# Mutating a minibinder against 5-hydroxyisourate hydrolase

The target is 5-hydroxyisourate hydrolase.

Target sequence: MTELSTDLSLDPSPNLTESPATGKLTTHILDTGRGCPAANVQIELWALAPDGQRILLKTVCTNQDGRTDQPLLAGAELKRGSYELLFDMGPYFQQNFANLAQPLFLDLIPIRFGIVDSTVHYHVPLLASPWSYTTYRGS

Starting binder: SEIEELERVLREGTSEEIIRLAIAVGEKYKDSPSPDLREVARHFGRATRAQYEAGNIFAARHSAEVLLTFTAGHLRRKANQ

Nothing here is measured in a lab: the structures and the effect of each mutation are all computed predictions.

## Helix 4 and the target loop around Gly33

Step 1 puts alanine in place of the binder's Gly73, a helix 4 residue that only grazes target Arg34 and Gly35. The Ala73 variant gains a great deal of predicted affinity and becomes the best design so far. Its contacts remain light, but now extend to target Thr32 and Gly33. The methyl group probably fills a small gap against this loop, and alanine may also steady the helix, since it is a better helix former than glycine.

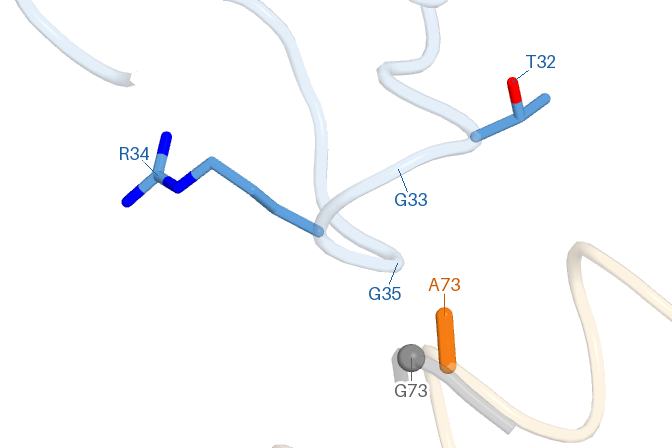
Alanine in place of Gly73 beside target Thr32 to Gly35, with the old residue gray, the new one orange and the target blue. Throughout, dashed lines are the polar contacts of just the one model drawn; a bond that most other predictions lack is treated as absent in the text.

Step 2 tries serine in place of Val40 and arginine in place of Phe70. The valine, on helix 3, rests against target Leu127, while the phenylalanine, on helix 4, covers target Leu30, Thr32 and Gly35. Introduced into the best design so far, the pair produces a large loss in predicted binding. No reliable complex emerges, so there are no new contacts to inspect. Putting polar groups against two leucines is a plausible cause, though the mutations cannot be separated.

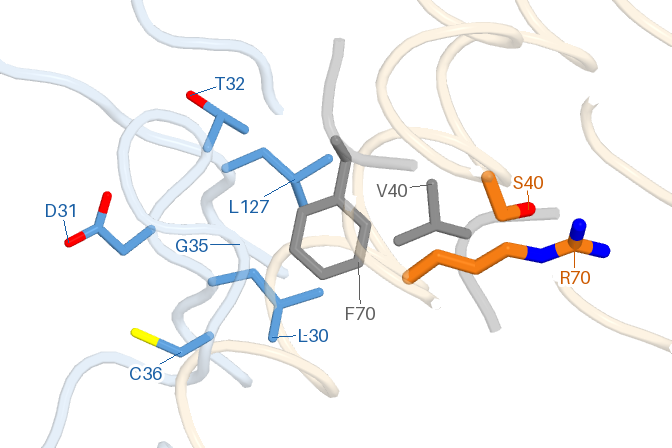
Arginine in place of Phe70 and serine in place of Val40, overlaid on the earlier pose near target Leu30, Thr32 and Leu127.

Step 3 puts glutamate in place of Ala73, which lightly touches the target loop from Thr32 to Gly35. The swap is expected to leave a much weaker binder, so alanine stays. Glutamate brushes the same residues, so the contacts alone do not explain the drop. Possibly its charge loses water near the loop without finding a partner.

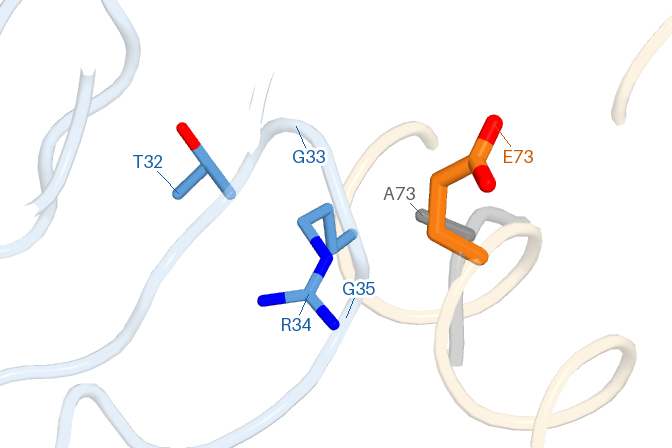
Glutamate in place of Ala73, with target Thr32, Gly33, Arg34 and Gly35.

## The polar positions of helix 3

Step 4 combines tyrosine in place of Glu39, glutamate in place of His43 and tyrosine in place of Arg77. Glu39 hydrogen bonds to target His28 and His123 and forms a salt bridge with target Arg67. His43 lies against target Tyr136, and Arg77, on helix 4, meets target Cys36 close to the positive charge of target Arg34.

The triple variant loses predicted affinity and is dropped. Tyr39 packs against and hydrogen bonds to target His123 and Tyr136, Glu43 keeps target Tyr136 and bonds to target Ser139, and Tyr77 stays on target Cys36. The new bonds may not repay the lost salt bridge.

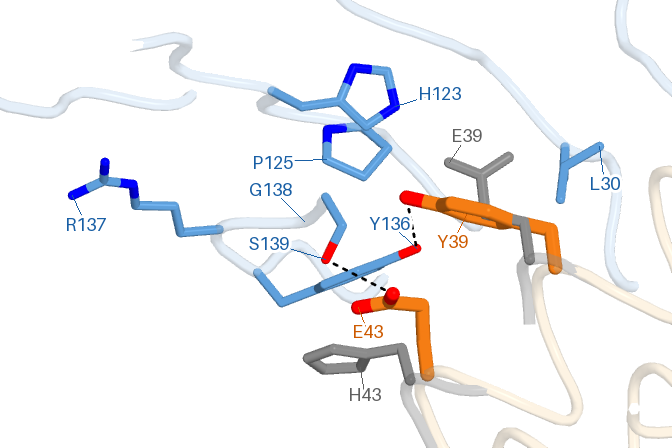
Tyrosine in place of Glu39 and glutamate in place of His43, near target His123, Tyr136 and Ser139.

Step 5 again uses glutamate in place of His43, the neighbor of target Tyr136, now with asparagine in place of Ala73 at the target loop. Together they produce a loss in modelled binding, and neither is kept. Glu43 adds contacts with target Gly138 and Ser139, and Asn73 bonds to the backbone of target Thr32 and Gly33. Meanwhile, binder Asp36 picks up target Pro37 but loses its hydrogen bond to target His28. The extra bonds may come at the price of a shifted fit.

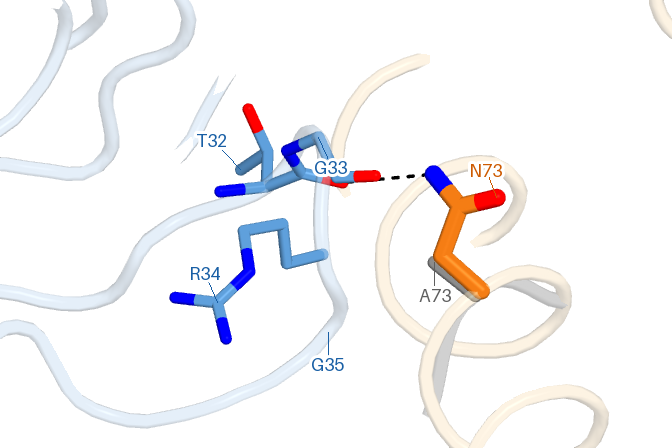
Asparagine in place of Ala73, beside target Thr32 to Gly35.

Step 6 puts glutamate in place of Asp36, aspartate in place of Glu39 and asparagine in place of His43. Asp36 touches target His28 and Leu30, Glu39 reaches target His28, His123 and Arg67, and His43 leans on target Tyr136. These swaps are predicted to leave a far weaker binder and are discarded. Glu36 meets target Leu30 and Pro37 without the hydrogen bond, Asn43 stays on target Tyr136, and Asp39 has no lasting partner. Both acids keep their charge, which suggests that their length matters.

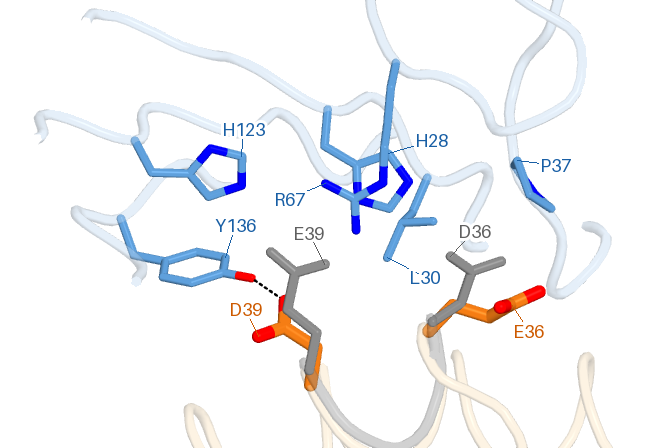
Aspartate in place of Glu39 and glutamate in place of Asp36, with target His28, Leu30, Pro37 and Arg67.

## Along helix 4 and across to Phe44

Step 7 introduces aspartate in place of both Phe58 and Ser63, helix 4 residues with no consistent target contact, and glycine in place of Ala73 at the target loop. This variant loses much of its computed affinity and is set aside. Neither aspartate engages the target, and Gly73 no longer reaches target Thr32 or Gly33, although binder Glu39 gains a bond to target Tyr136. Undoing step 1 could explain the loss, so the aspartates cannot be judged.

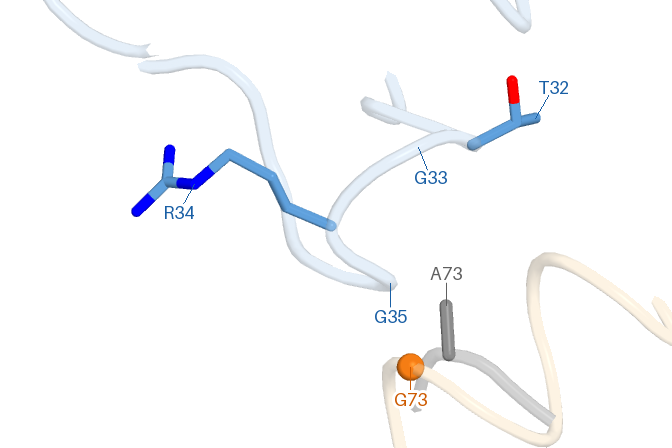
Glycine in place of Ala73, facing target Thr32 to Gly35.

Step 8 puts glycine in place of Arg77, which touches target Cys36 and sits near target Arg34. In the best design so far, this produces a loss in predicted binding, and it is not retained. Gly77 makes no stable contact. Any relief from charge repulsion seems outweighed by lost packing or a more flexible helix.

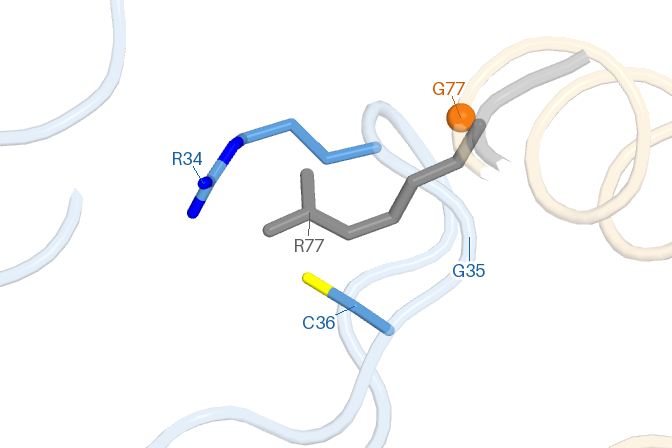
Glycine in place of Arg77, with target Arg34, Gly35 and Cys36.

Step 9 pairs valine in place of Phe44 with methionine in place of Arg77. Phe44, on helix 3, spans target Leu127, Thr134 and Tyr136, and Arg77 rests on target Cys36. Swapping these in is expected to weaken binding greatly, so both are dropped. Val44 reaches only target Tyr136, Met77 skims target Arg34 to Cys36, and binder His43 adds target Gly138. Valine is probably too short to cover the target's strands, though the looser contact at 77 may contribute.

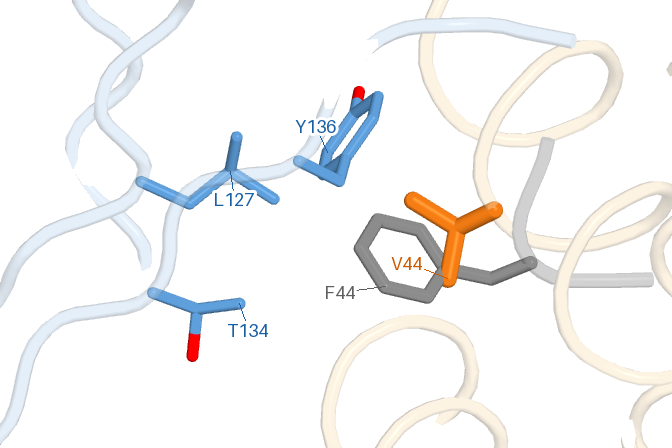
Valine in place of Phe44, with target Leu127, Thr134 and Tyr136.

Step 10 tries arginine in place of Glu5, a helix 1 residue with no regular target partner, and tyrosine in place of Arg77, beside target Cys36 and Arg34. The double variant gains predicted affinity, and both mutations carry forward. Tyr77 lies against target Gly35 as well as Cys36. A neutral ring plausibly supplies packing without repelling target Arg34, but an indirect contribution from Arg5 cannot be excluded. The same tyrosine appears in step 4, where its companions may mask a benefit.

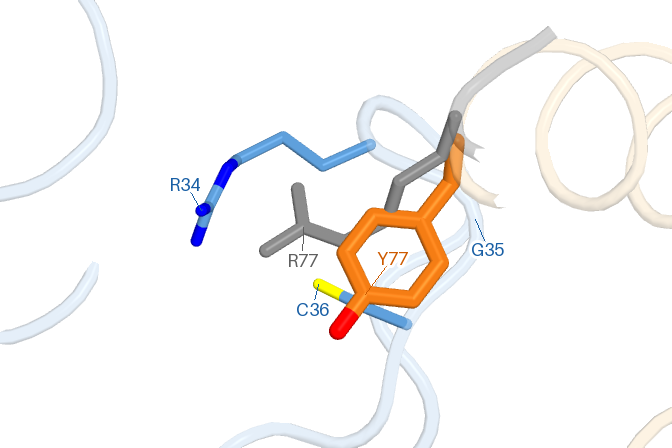
Tyrosine in place of Arg77, beside target Arg34, Gly35 and Cys36.

Step 11 puts asparagine in place of Phe70, which covers target Leu30, Thr32 and Gly35, and phenylalanine in place of Tyr77, which covers target Gly35 and Cys36. Added to the best design so far, they produce a steep loss in modelled binding and are rejected. The binder can no longer be placed with confidence. Losing the ring at 70 is the more drastic change and, given step 2, the likelier cause.

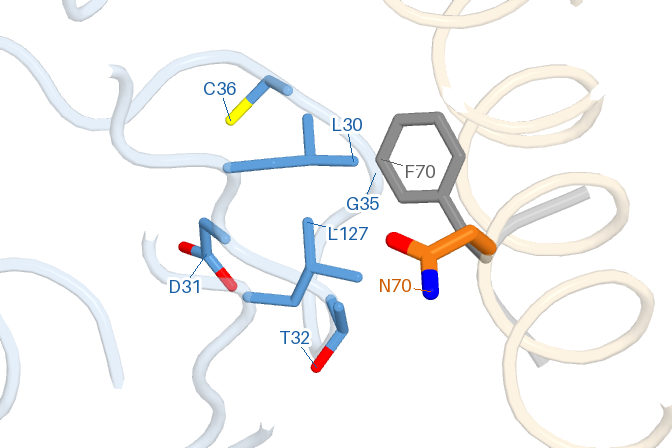
Asparagine in place of Phe70, with target Leu30, Thr32, Gly35 and Leu127.

Step 12 tests leucine in place of Phe58, which has no persistent contact with the target. The swap is predicted to leave about as good a binder, and phenylalanine stays. Leu58 also finds no partner, and binder Val66 loses its contact with target Thr134. Neither that contact nor the ring at 58 appears essential.

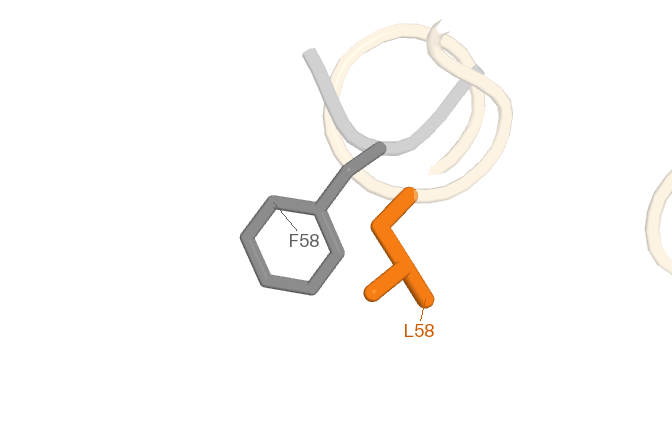
Leucine in place of Phe58, with no target residue near enough to draw.

Step 13 combines methionine in place of Glu39, leucine in place of Val66 and tryptophan in place of Phe70. Glu39 pairs with target His28, His123 and Arg67, Val66 meets target Thr134, and Phe70 sits on target Leu30, Thr32 and Gly35.

The variant loses predicted affinity heavily and is discarded. Met39 makes only glancing contacts, Leu66 keeps target Thr134, and Trp70 adds target Cys36, while binder His74 stops packing against target Gly35. The missing polar bonds at 39, crowding by the larger ring, or both could be responsible.

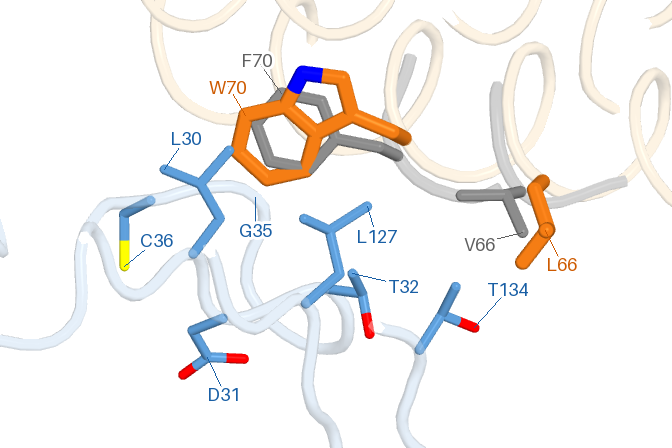
Tryptophan in place of Phe70 and leucine in place of Val66, near target Leu30, Gly35, Cys36 and Thr134.

## Around target Tyr136 and Leu30

Step 14 brings aspartate in place of Pro33, tyrosine in place of His43 and arginine in place of His62. Pro33 sits in a binder loop without a steady partner, His43 rests on target Tyr136, and His62, on helix 4, grazes target Thr134.

Introduced together, they produce a gain in predicted binding, and all three join the best design so far. Tyr43 still lies against target Tyr136, while Asp33 and Arg62 make no lasting target contact. Better packing between the two rings is a reasonable guess, but no new partner appears and no mutation is isolated.

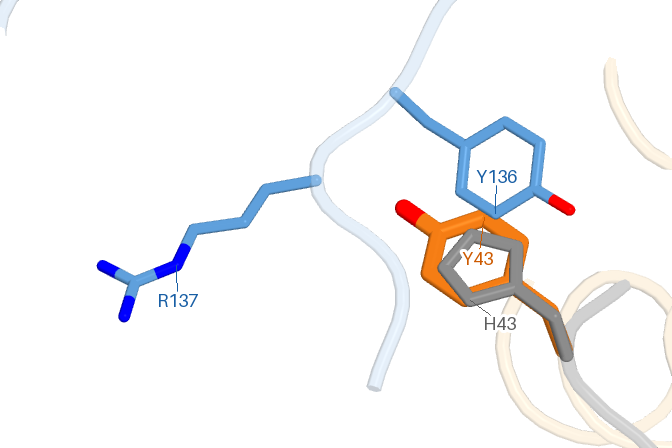
Tyrosine in place of His43, with target Tyr136 and Arg137.

Step 15 puts glutamine in place of Tyr43, on target Tyr136, and histidine in place of Ala73, at the target loop. These swaps are expected to leave a much weaker binder and are not kept. Gln43 holds on to target Tyr136, and His73 bonds to the backbone of target Thr32 and Gly33. As in step 5, those bonds do not rescue the design, perhaps because the loop has little room or because position 43 loses its ring.

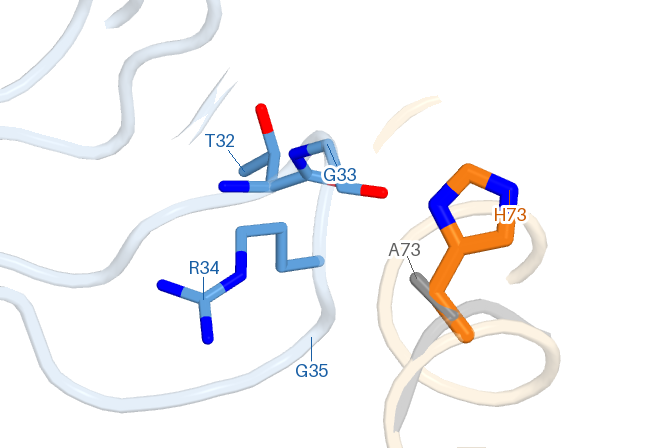
Histidine in place of Ala73, beside target Thr32 to Gly35.

Step 16 uses histidine in place of Asp36, leucine in place of Phe44 and asparagine in place of Phe70. Asp36 bonds to target His28, Phe44 covers target Leu127, Thr134 and Tyr136, and Phe70 covers target Leu30 and the adjoining loop. The variant suffers a large loss of computed affinity and is dropped. With no trustworthy pose, the cause is uncertain, but removing both rings probably strips away much of the hydrophobic contact.

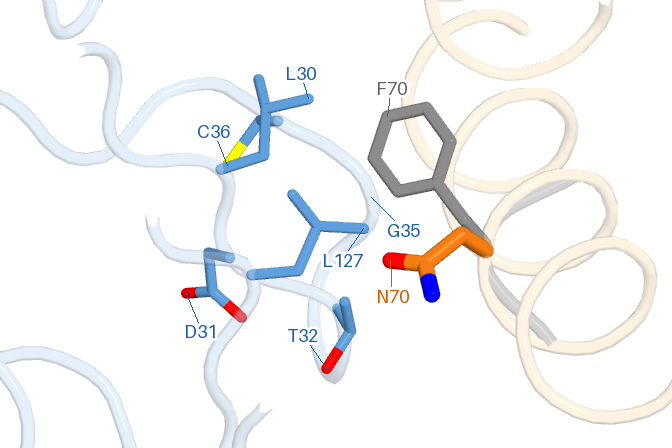
Asparagine in place of Phe70, superimposed on the earlier pose near target Leu30, Thr32 and Gly35.

Step 17 puts phenylalanine in place of Tyr43, the partner of target Tyr136. In the best design so far, this produces essentially no change in predicted binding, so tyrosine remains. Phe43 packs against the same residue. The hydroxyl therefore seems dispensable, which fits a contact made mainly by the ring.

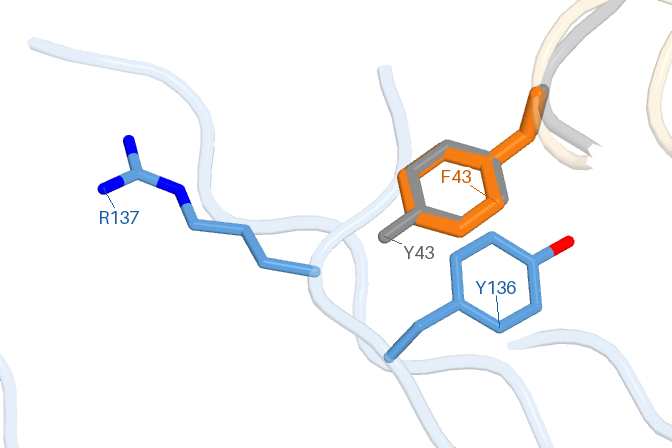
Phenylalanine in place of Tyr43, with target Tyr136 and Arg137.

Step 18 tries valine in place of Glu39, isoleucine in place of Tyr43 and histidine in place of Phe70. Glu39 now bonds to target His28 and Arg67, Tyr43 meets target Tyr136, and Phe70 lies on target Leu30, Thr32 and Gly35. The swaps are predicted to leave a far weaker binder and are rejected. No dependable pose is available to explain it. Valine cannot form a salt bridge, histidine is more polar than phenylalanine, and two beta-branched residues may unsettle helix 3.

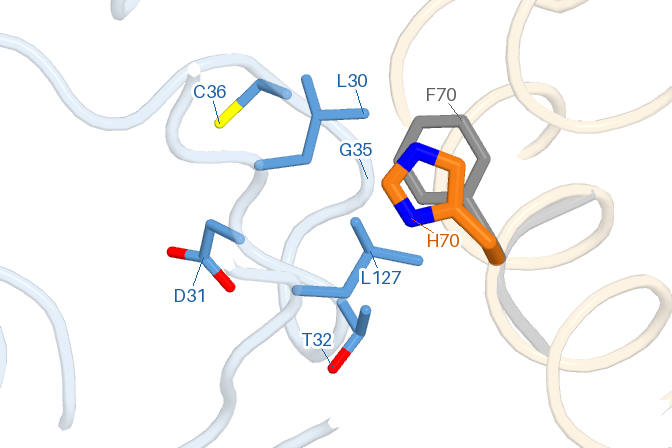
Histidine in place of Phe70, overlaid on the earlier pose with target Leu30, Thr32 and Gly35.

Step 19 pairs aspartate in place of Glu39, the partner of target His28 and Arg67, with valine in place of Phe44, which spans target Leu127, Thr134 and Tyr136. This variant loses a great deal of predicted affinity and is not kept. Asp39 retains the salt bridge but loses target His28, Val44 touches only target Tyr136, and binder Tyr77 slips off target Gly35. Both replacements seem too short, echoing steps 6 and 9.

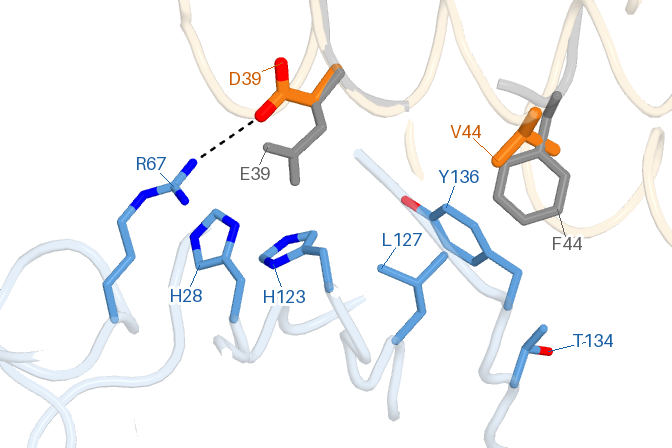
Aspartate in place of Glu39 and valine in place of Phe44, with target His28, Arg67, Leu127 and Tyr136.

## The whole interface

The best design overall comes from step 14: SEIERLERVLREGTSEEIIRLAIAVGEKYKDSDSPDLREVARYFGRATRAQYEAGNIFAARRSAEVLLTFTAAHLRYKANQ

It differs from the start by Arg5, Asp33, Tyr43, Arg62, Ala73 and Tyr77. Its predicted binding is far better than that of the starting binder, and its interface is modelled with confidence.

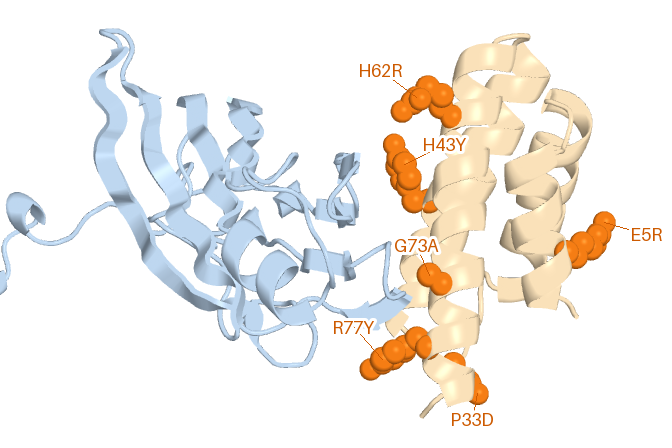
The final complex, with the target pale blue, the binder pale orange and the side chains that differ from the start as orange spheres.

The predictions favor a binder built around two phenylalanines: Phe44 over target Leu127, Thr134 and Tyr136, and Phe70 over target Leu30, Thr32 and Gly35. Beside them, Asp36 and Glu39 hydrogen bond to target His28, and Glu39 is long enough to reach target Arg67 as well. Every variant that alters one of these four fares worse, although each also carries other mutations.

At the target loop, the predictions favor alanine at 73, the only gain traced to a single mutation, next to binder His74, which bonds to the backbone of target Gly35. More tentatively, they favor tyrosine or phenylalanine at 43 against target Tyr136, and tyrosine at 77 against target Gly35 and Cys36.

They argue against polar residues at 70, smaller ones at 44, a shortened or uncharged side chain at 39, and either glycine or larger polar residues at 73. Extra hydrogen bonds are a poor guide here, since several variants add them and still lose predicted affinity.